# Swapping residues at the antibody face of a CHCC-type zinc finger protein

The target is the zinc finger CHCC-type domain-containing protein from Hyphomicrobiales.

Target sequence: MAENQTPHFQNTDGHSEIEIPVKKFKCIGAYPPHDHPHIFLDMGKNKNIVCPYCSTKFTLNETLSARETIPTNCVVEQ

Starting design, an antibody Fv (H: heavy chain, L: light chain, each numbered sequentially): VH: EVKLVESGGGLVQPGGSLSLSCAASGFSESYDHFTWVRQPPGKALEWLALILSKNYGETTEYSASVKGRFTISRDNSQSILYLQMNALRAEDSATYYCTRVDQQTGALDYWGQGTTLTVSS VL: DIQMTQSPASLSVSVGETVTITCRATKNINSRLAWYQQKQGRSPQLLVYAASNLFDGVPSRFSGSGSGTQFSLRINSLQSEDFGNYYCQHARIFFGTFGGGTKLEIK

Predicted structure:
């Protein structure tokens, strides 16, 4: 598993959708202690995926740099 | 064509173990999630355990009543789901169903025919 | 923890009557509610998803309604094949809690 290279995203602010630069990632939900189980998500052939815990829709945006999100600041520092 | 078929039910003594299987033909390993649900004789349905698809990291969750005793797993190469049940108790006696969870609605839209476990001394 | 309360627990009715079964959630679940029919000796079958949408092949005499914490399943003009048990469920991917069921019997 490439889990050490897998970026993590958070949605503490409750956005309905977050644009991210990658197809393979982990969603944590809100920041601890309000996080859900950290879940690996892979968009596969699709351009989006919905987290089954928090219902956040993650959409691929390949124009973003590795640490950018829309809305901003949804990357989890590792 | 999609089909779920449970097997492996039987008679066990308290404290015993049993593994149930569910043949899940026609489903996607990448996107289909599966749940075990049980029903004691004459009683209501009880949600037990979930395993997510491969694209969702095959994450598992359990009801409090079985957590630590039951383990759900899937063998995607054979399209078989498993429920390993340990430390069985009389209250675990039930018909066990495997089901598919519709990710968008959360509804259980495909059900197997069930397999029956009896735990008695 | 969200619990689902179903009523009535049982109901004796005649063919041709209209019945309503209710389900209450302890917290707001929006429209994430499913209804299942289970005939004696058989596995459950999905009837309604997302509170009000009929699953494929379900007769139009069935209808679901409600949102938030209060939900209903209505069966118009009951047929002999409609007798059995009915369950509501908080329809979510994890911890999809079921109601206690409603047994629908021939009078």
């Amino acid at each position: 598993m490439a889990e050490n290279q897998t970026p993590h995203f958070q949605n503490t602010d409750g956005h309905s959708e977050i644009e991210i630069p990658v197809k393979k990632f982990k969603c944590i939900g809100a920041y601890p202690p309000h996080d859900h189980p950290h879940i690996f998500l892979d968009m596969g052939k699709n351009k989006n995926i919905v987290c089954p815990y928090c219902s956040t829709k993650f959409t691929l945006n390949e124009t973003l740099s590795a640490r950018e999100t829309i809305p901003t600041n949804c990357v989890v520092e590792q | 064509e999609v089909k779920l078929v449970e097997s492996g039910g039987g008679l066990v003594q308290p404290g015993g173990s049993l593994s149930l299987s569910c043949a899940a033909s026609g489903f996607s390993e990448s996107y289909d999630h599966f749940t075990w649900v049980r029903q004691p004789p004459g009683k209501a349905l009880e949600w037990l355990a979930l395993i997510l698809s491969k694209n969702y990291g095959e994450t598992t969750e359990y009801s409090a009543s079985v957590k630590g005793r039951f383990t759900i797993s899937r063998d995607n190469s054979q399209s078989i789901l498993y429920l390993q049940m340990n430390a069985l108790r009389a209250e675990d006696s039930a018909t066990y169903y495997c089901t598919r969870v519709d990710q968008q609605t959360g509804a259980l839209d495909y059900w197997g025919q069930g397999t029956t476990l009896t735990v008695s001394s | 923890d969200i619990q689902m309360t179903q009523s009535p627990a049982s109901l004796s009715v005649s063919v041709g009557e209209t019945v309503t079964i209710t389900c209450r959630a302890t917290k707001n679940i929006n429209s994430r509610l499913a209804w299942y029919q289970q005939k004696q000796g058989r596995s459950p079958q999905l009837l309604v998803y997302a509170a009000s949408n009929l699953f494929d092949g379900v007769p139009s005499r069935f209808s679901g309604s409600g949102s938030g914490t209060q939900f209903s399943l209505r069966i118009n003009s009951l047929q002999s094949e409609d007798f059995g048990n009915y369950y509501c469920q908080h329809a979510r991917i994890f911890f999809g809690t079921f109601g206690g069921g409603t047994k629908l019997e021939i009078k």

The structures here are computed, and every change in binding is a prediction, not a measurement.

## Step 1: H:Tyr56 to Asp

H:Tyr56 lies in CDR-H2, where its ring rests against the target's Leu41, Ile49 and Pro52. The swap puts a short, negatively charged side chain in its place. Predicted affinity is lower, and the running best stays as it is. The model cannot place Asp56 reliably, so its new contacts are unknown. A likely reason is the loss of a broad aromatic surface from a largely hydrophobic patch.

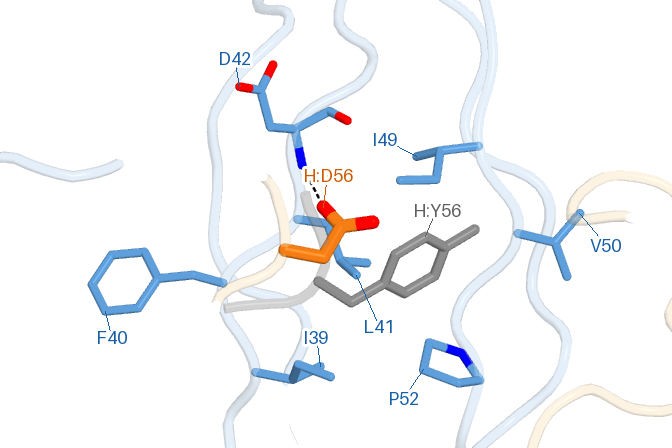
Close-up of H:Tyr56 to Asp, with the old side chain in gray, the new one in orange and target residues, including Leu41, Ile49 and Pro52, in blue. In every panel, a dashed line is a polar contact in that particular model; the text follows the consensus of the predictions, so the two can differ.

## Step 2: H:Asn55 to Gln

Next door in CDR-H2, H:Asn55 is held to the target's Asp42 in three ways: a hydrogen bond between the two backbones, another from the asparagine side chain to the Asp42 backbone, and direct packing. Glutamine keeps the amide but is one carbon longer. The variant ranks worse than the running best in the prediction and is not carried forward. No dependable position emerges for Gln55. The extra length may carry the amide away from where it is useful.

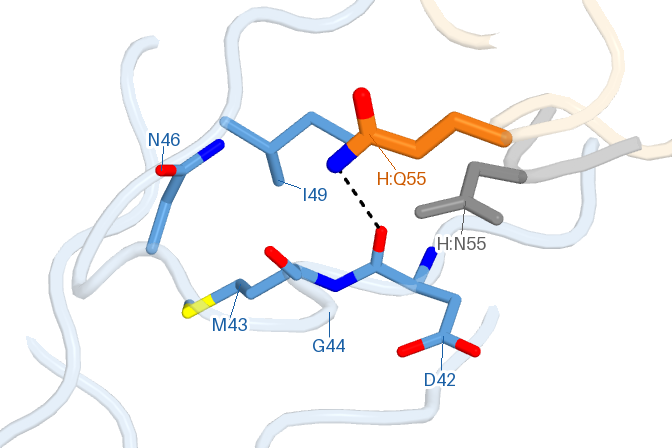
Close-up of H:Asn55 to Gln, with Asp42, Met43, Gly44, Asn46 and Ile49 of the target.

## Step 3: L:Ser31 to Asp

L:Ser31 sits in CDR-L1 and has no lasting contact with the target. The swap exchanges a small neutral side chain for a negatively charged one. Computed binding goes up, and this variant becomes the running best. Asp31 has no lasting contact with the target either, and elsewhere H:Glu61 no longer packs against the target's Tyr53. The contacts therefore leave the gain unexplained.

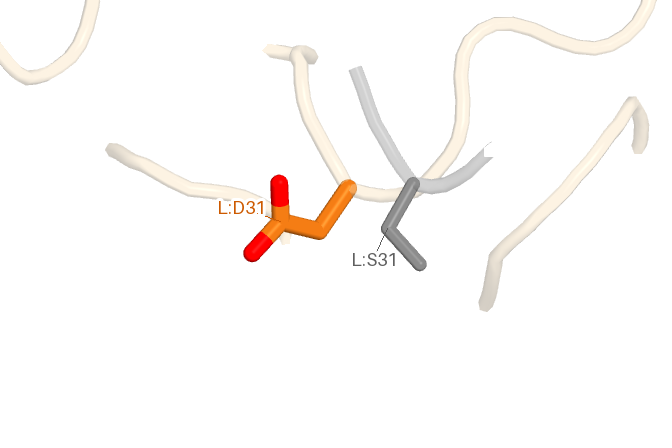
Close-up of L:Ser31 to Asp, where no target residue is close enough to be drawn.

## Step 4: H:Tyr31 to Ser, H:Leu52 to Val and H:Asn55 to Phe

Three swaps are made together on the running best. H:Tyr31, in CDR-H1, only grazes the target's Met43, Gly44, Lys45 and Asn46. H:Leu52, in CDR-H2, lies lightly against Ile39 and Pro52. H:Asn55 has its two hydrogen bonds and its packing at Asp42. Predicted affinity decreases greatly, so the running best is kept. None of the three new residues is placed with confidence. Phenylalanine cannot replace the asparagine side chain's hydrogen bond, which may contribute, but the joint test cannot divide the blame.

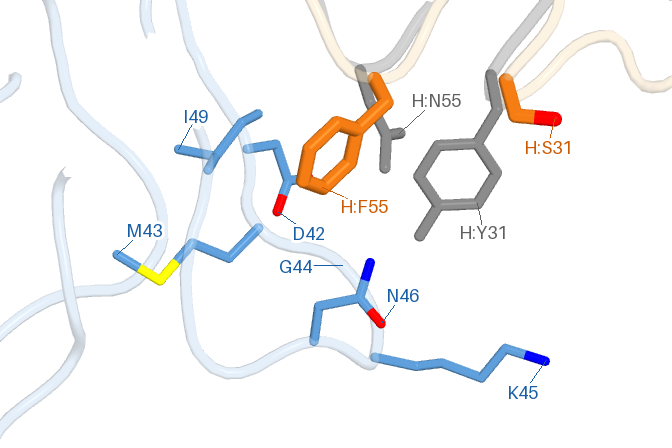
Close-up of H:Asn55 to Phe and H:Tyr31 to Ser, laid onto the earlier design's pose, with Asp42, Met43, Gly44, Lys45, Asn46 and Ile49 of the target.

## Step 5: H:Tyr56 to Ser

H:Tyr56 still packs on the target's Leu41, Ile49 and Pro52. Serine is small and polar, and unlike aspartate it brings no charge. In the prediction this variant ranks far worse, and the running best is unchanged. Where Ser56 sits remains unclear. Since the aspartate swap also lowers predicted affinity, the missing aromatic bulk seems a likelier cause than charge alone.

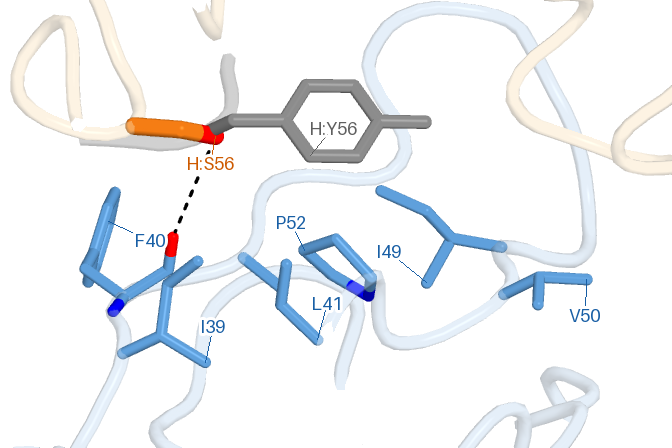
Close-up of H:Tyr56 to Ser, with Ile39, Phe40, Leu41, Ile49, Val50 and Pro52 of the target.

## Step 6: H:Asn55 to Asp

Here the residue that bonds to and packs on the target's Asp42 keeps almost the same size, but its neutral amide becomes a negatively charged carboxylate. Computed binding goes down sharply, and the swap is dropped. The model offers no trustworthy placement for Asp55. Two negative charges close together would be expected to repel, which probably makes aspartate a poor neighbor for Asp42.

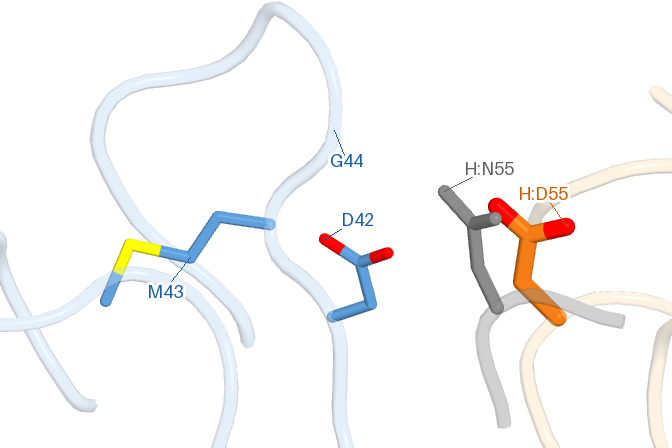
Close-up of H:Asn55 to Asp, with Asp42, Met43 and Gly44 of the target.

## Step 7: H:Tyr31 to Ile, H:Leu52 to Trp and H:Thr59 to Arg

This step again joins three swaps. H:Tyr31 skims Met43, Gly44, Lys45 and Asn46 of the target, and H:Leu52 has slight contact with Ile39 and Pro52. H:Thr59, also in CDR-H2, packs on Tyr53. Predicted affinity is far lower than for the running best, which stays in place. None of the new side chains settles into a reliable position. Two of them are much larger than those they replace, so crowding is possible, but no single swap can be held responsible.

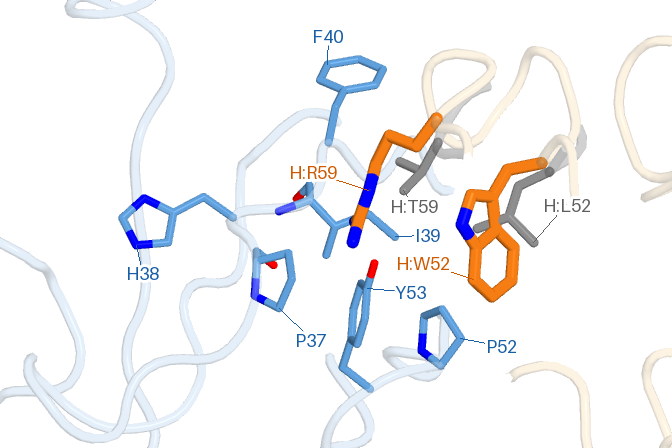
Close-up of H:Thr59 to Arg and H:Leu52 to Trp, laid onto the earlier design's pose, with Pro37, His38, Ile39, Phe40, Pro52 and Tyr53 of the target.

## Step 8: H:Gly57 to Glu

H:Gly57, in CDR-H2, has no side chain and makes only marginal contact with the target's Phe40. Glutamate adds a long, negatively charged one. The variant ranks far worse in the prediction, and the running best holds. Glu57 cannot be located with confidence. The likely difficulty is fitting a side chain where there was none.

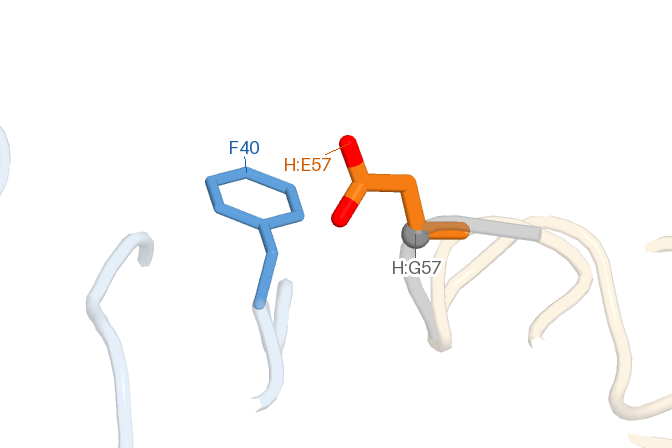
Close-up of H:Gly57 to Glu, with Phe40 of the target.

## Step 9: H:Asn55 to Gln, now with L:Asp31

The swap from step 2 returns, this time in a design that carries L:Asp31. H:Asn55 has the same hydrogen bonds and packing at the target's Asp42 as before. Predicted affinity decreases, now by a large margin, and asparagine stays. Once more Gln55 has no dependable placement. The result again suggests that the longer amide suits this position poorly.

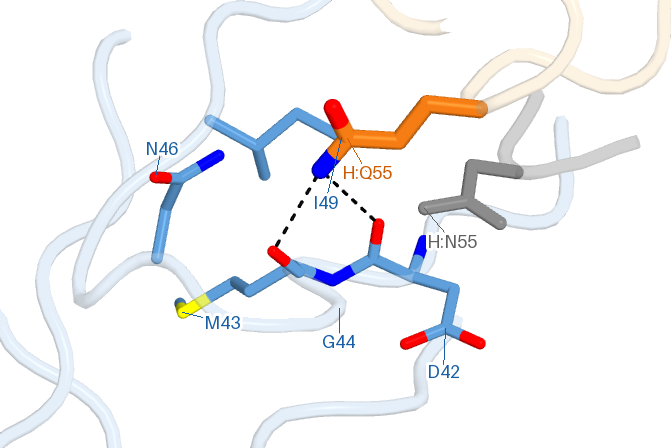
Close-up of H:Asn55 to Gln in the design with L:Asp31, with Asp42, Met43, Gly44, Asn46 and Ile49 of the target.

## Step 10: L:Phe94 to Tyr

L:Phe94, in CDR-L3, packs against the target's Pro52 and Tyr53. Tyrosine keeps the ring and adds one hydroxyl group. Computed binding goes down by a wide margin, so phenylalanine remains. The model is unsure where Tyr94 goes. The added polar group may lack room or a partner beside these two residues.

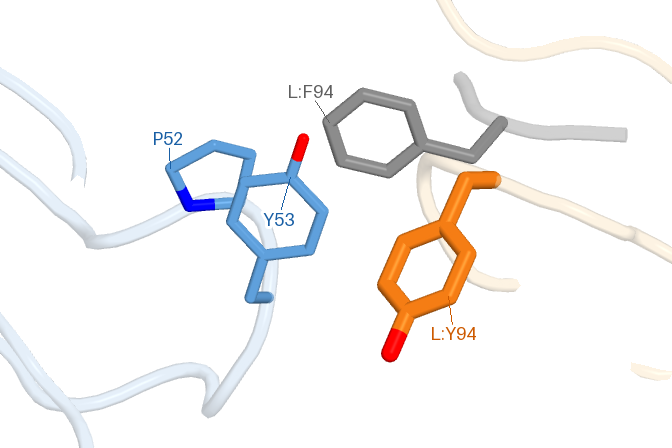
Close-up of L:Phe94 to Tyr, with Pro52 and Tyr53 of the target.

## Step 11: H:Gly57 to Arg

At H:Gly57, which just reaches the target's Phe40, the swap introduces a long, positively charged side chain. In the prediction the variant ranks far worse than the running best and is set aside. Arg57 has no settled position. Glutamate, of opposite charge, fared equally badly, so added bulk explains both results better than charge does.

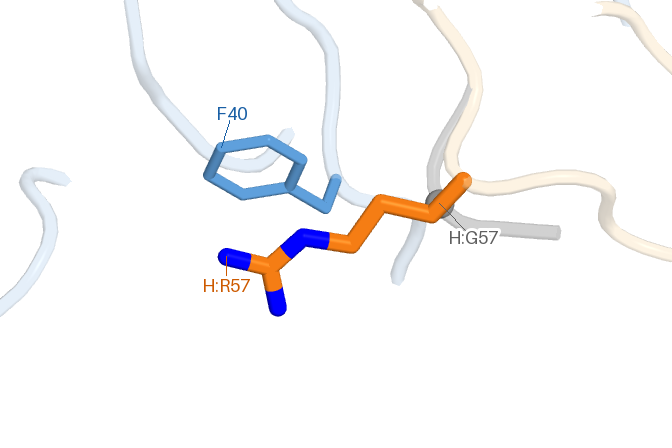
Close-up of H:Gly57 to Arg, with Phe40 of the target.

## Step 12: H:Gly57 to Asp

The same glycine, with its faint contact to the target's Phe40, now gives way to aspartate, which is negatively charged but shorter than glutamate. Predicted affinity is again far lower, and the running best does not change. Asp57 is not placed reliably. Even a modest side chain seems to be too much here when added alone.

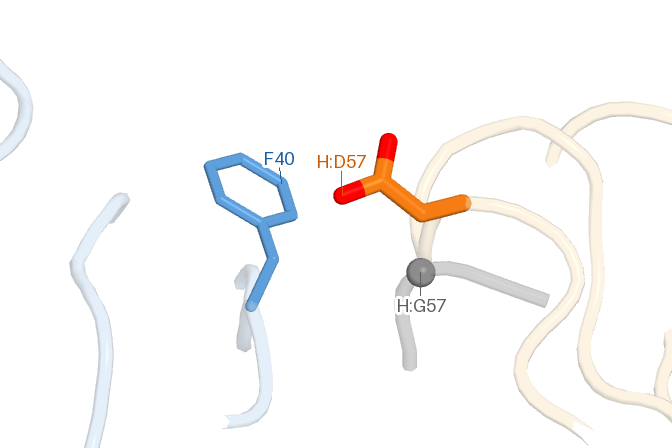
Close-up of H:Gly57 to Asp, with Phe40 of the target.

## Step 13: H:Gln103 to Met

H:Gln103 lies in CDR-H3 and makes no lasting contact with the target. The swap replaces a polar amide with a flexible, hydrophobic side chain of similar length. Predicted affinity increases, and the variant becomes the running best. Met103 now packs on the target's Pro52, and H:Thr59 gains packing on Ile39. The likely benefit is a hydrophobic side chain meeting a hydrophobic proline.

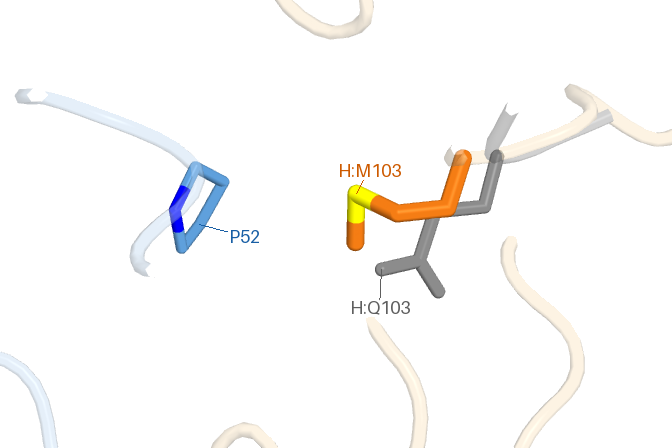
Close-up of H:Gln103 to Met, with Pro52 of the target.

## Step 14: H:Tyr56 to Ser, now with H:Met103

The swap from step 5 is repeated with H:Met103 present. H:Tyr56 packs on Leu41, Ile49 and Pro52 of the target. The variant ranks worse in the prediction, and tyrosine is kept. This time the serine can be seen: it only brushes Phe40, Leu41 and Asp42, and the antibody shifts on the target. H:Tyr31 gains packing on Gly44, H:Leu52 on Ile39 and H:Glu61 on Tyr53, but both hydrogen bonds from H:Asn55 to Asp42 disappear. Their loss, together with that of the aromatic surface, plausibly outweighs the gains.

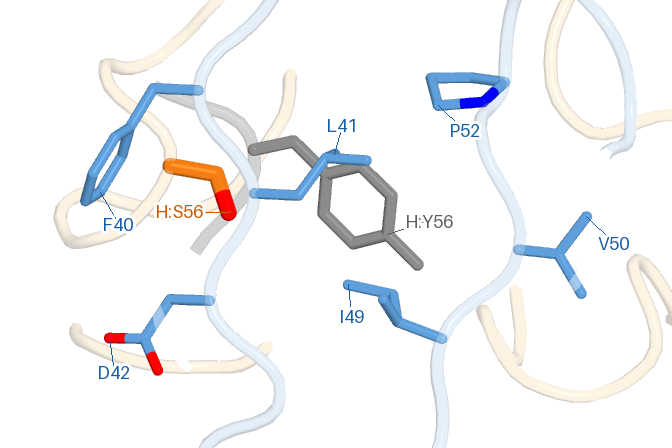
Close-up of H:Tyr56 to Ser in the design with H:Met103, with Phe40, Leu41, Asp42, Ile49, Val50 and Pro52 of the target.

## Step 15: H:Gly57 to Glu, now with H:Met103

Glutamate is tried again at H:Gly57, which still has only a slight touch on the target's Phe40. Computed binding goes down steeply, and the running best stands. Yet Glu57 now packs on Phe40, and the H:Tyr56 side chain gains a hydrogen bond to the backbone of Val50. Against that, H:Met103 loses its packing on Pro52. That lost hydrophobic contact may be part of the cost, though the contacts alone hardly account for so large a drop.

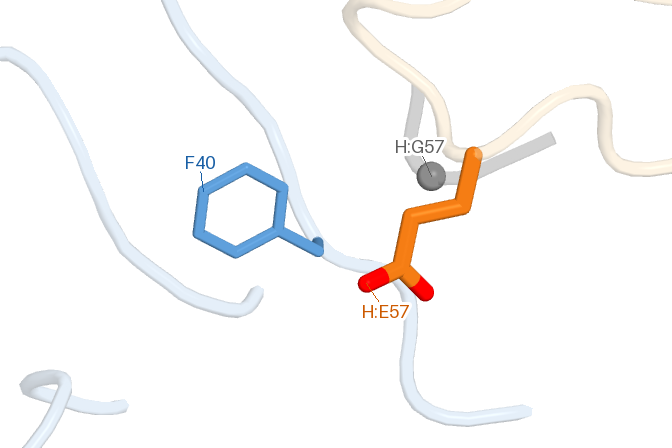
Close-up of H:Gly57 to Glu in the design with H:Met103, with Phe40 of the target.

## Step 16: H:Gly57 to Ile

Isoleucine puts a branched, uncharged, hydrophobic side chain at the glycine that barely meets the target's Phe40. Predicted affinity is far lower, and glycine stays. No reliable position is found for Ile57. Charged and uncharged replacements alike fail here as single swaps, which again points to bulk.

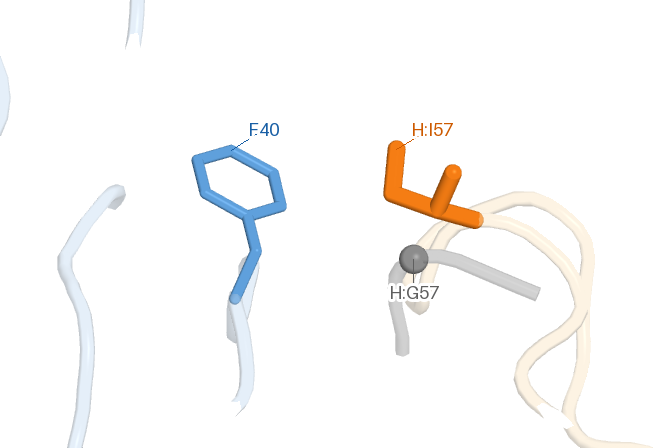
Close-up of H:Gly57 to Ile, with Phe40 of the target.

## Step 17: H:Tyr56 to Ser, H:Gly57 to Glu and L:Phe94 to Met

Three swaps are combined on the running best. H:Tyr56 packs on Leu41, Ile49 and Pro52 of the target, H:Gly57 slightly touches Phe40, and L:Phe94 packs on Pro52 and Tyr53. Computed binding goes up, and the triple variant becomes the running best.

The antibody shifts on the target. The Ser56 side chain hydrogen-bonds to the backbone of Phe40, Glu57 packs on Phe40, and L:Met94 keeps the contacts with Pro52 and Tyr53. H:Tyr31 now packs on Gly44 and H:Leu52 on Ile39. H:Asn55 trades its two bonds to the Asp42 backbone for one to the Asp42 side chain, while H:Thr59 loses its packing on Ile39.

On this same background, Ser56 and Glu57 each lower predicted affinity when tried alone, and L:Met94 has no test of its own. The smaller serine may make room for Glu57, but the gain belongs to the combination.

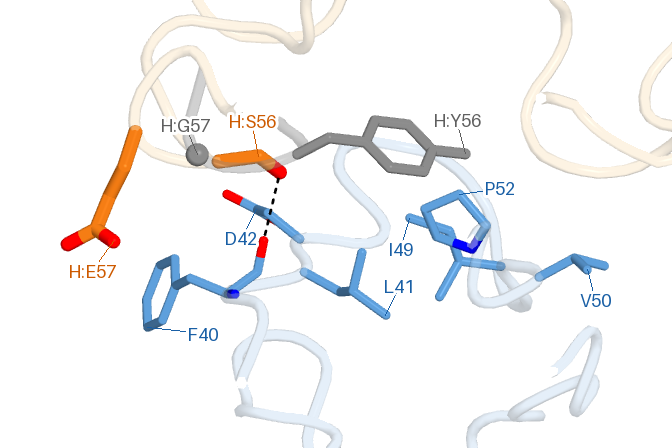
Close-up of H:Tyr56 to Ser and H:Gly57 to Glu, with Phe40, Leu41, Asp42, Ile49, Val50 and Pro52 of the target.

## Step 18: H:Tyr31 to Trp

In the shifted pose, H:Tyr31 packs on the target's Gly44. Tryptophan is also aromatic, but larger and without the hydroxyl. The variant ranks worse in the prediction, so tyrosine is retained. Trp31 still packs on Gly44, but H:Asn55 loses its hydrogen bond and packing at Asp42, and H:Ser56 loses its bond to the Phe40 backbone. The larger ring system may disturb these neighboring contacts.

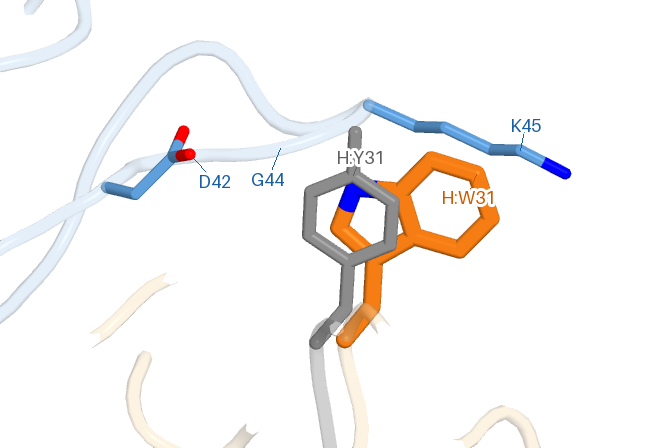
Close-up of H:Tyr31 to Trp, with Asp42, Gly44 and Lys45 of the target.

## The best design

The best design overall is the one from step 17. It differs from the start by L:Ser31 to Asp, H:Gln103 to Met, H:Tyr56 to Ser, H:Gly57 to Glu and L:Phe94 to Met, and its predicted affinity is far higher than the starting design's. Its modelled interface deserves moderate confidence.

Best design: VH: EVKLVESGGGLVQPGGSLSLSCAASGFSESYDHFTWVRQPPGKALEWLALILSKNSEETTEYSASVKGRFTISRDNSQSILYLQMNALRAEDSATYYCTRVDMQTGALDYWGQGTTLTVSS VL: DIQMTQSPASLSVSVGETVTITCRATKNINDRLAWYQQKQGRSPQLLVYAASNLFDGVPSRFSGSGSGTQFSLRINSLQSEDFGNYYCQHARIMFGTFGGGTKLEIK

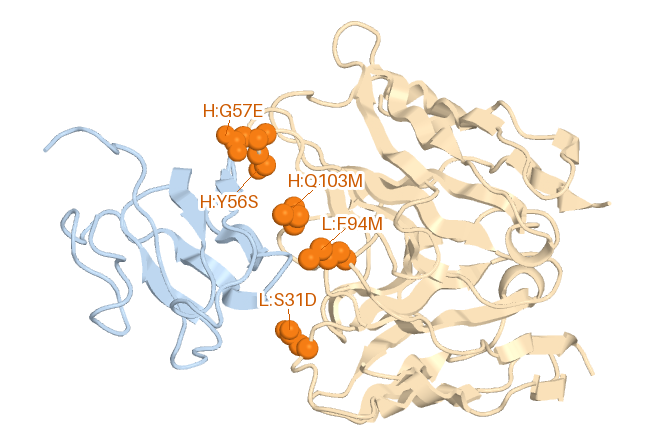
The whole final complex, with the target in pale blue, the binder in pale orange and the side chains that differ from the start as orange spheres.

## What this target wants from a binder

The predictions favor a short, neutral amide at H:55, facing Asp42. Glutamine loses in both tests and aspartate brings a like charge, while phenylalanine fails only in company with other swaps.

Beside Pro52, they favor hydrophobic side chains. Methionine at H:103 improves on glutamine, and in the final model it also packs on Ile49. At L:94, phenylalanine is better than tyrosine. Methionine also serves there in the best design, though its own effect is unknown.

H:56 and H:57 are best considered together. Changed alone, H:56 favors tyrosine over serine or aspartate, and H:57 favors glycine over every replacement tried. Serine and glutamate appear in the best design only as a pair, alongside L:Met94, where they engage Phe40.

At H:31, tyrosine against Gly44 is preferred to tryptophan. H:Leu52, on Ile39, has been changed only in groups, so its own weight is uncertain. Aspartate at L:31 helps for reasons the contacts do not show.

The final model also has H:Glu61 hydrogen-bonding to Tyr53, H:Gln104 to Asn46 and Asn48, and L:Arg32 to the backbone of Ser55. No swap tests these positions, but they look worth keeping. What the predictions advise against is negative charge at H:55, extra length or bulk at H:55 and H:31, and any lone side chain at H:57.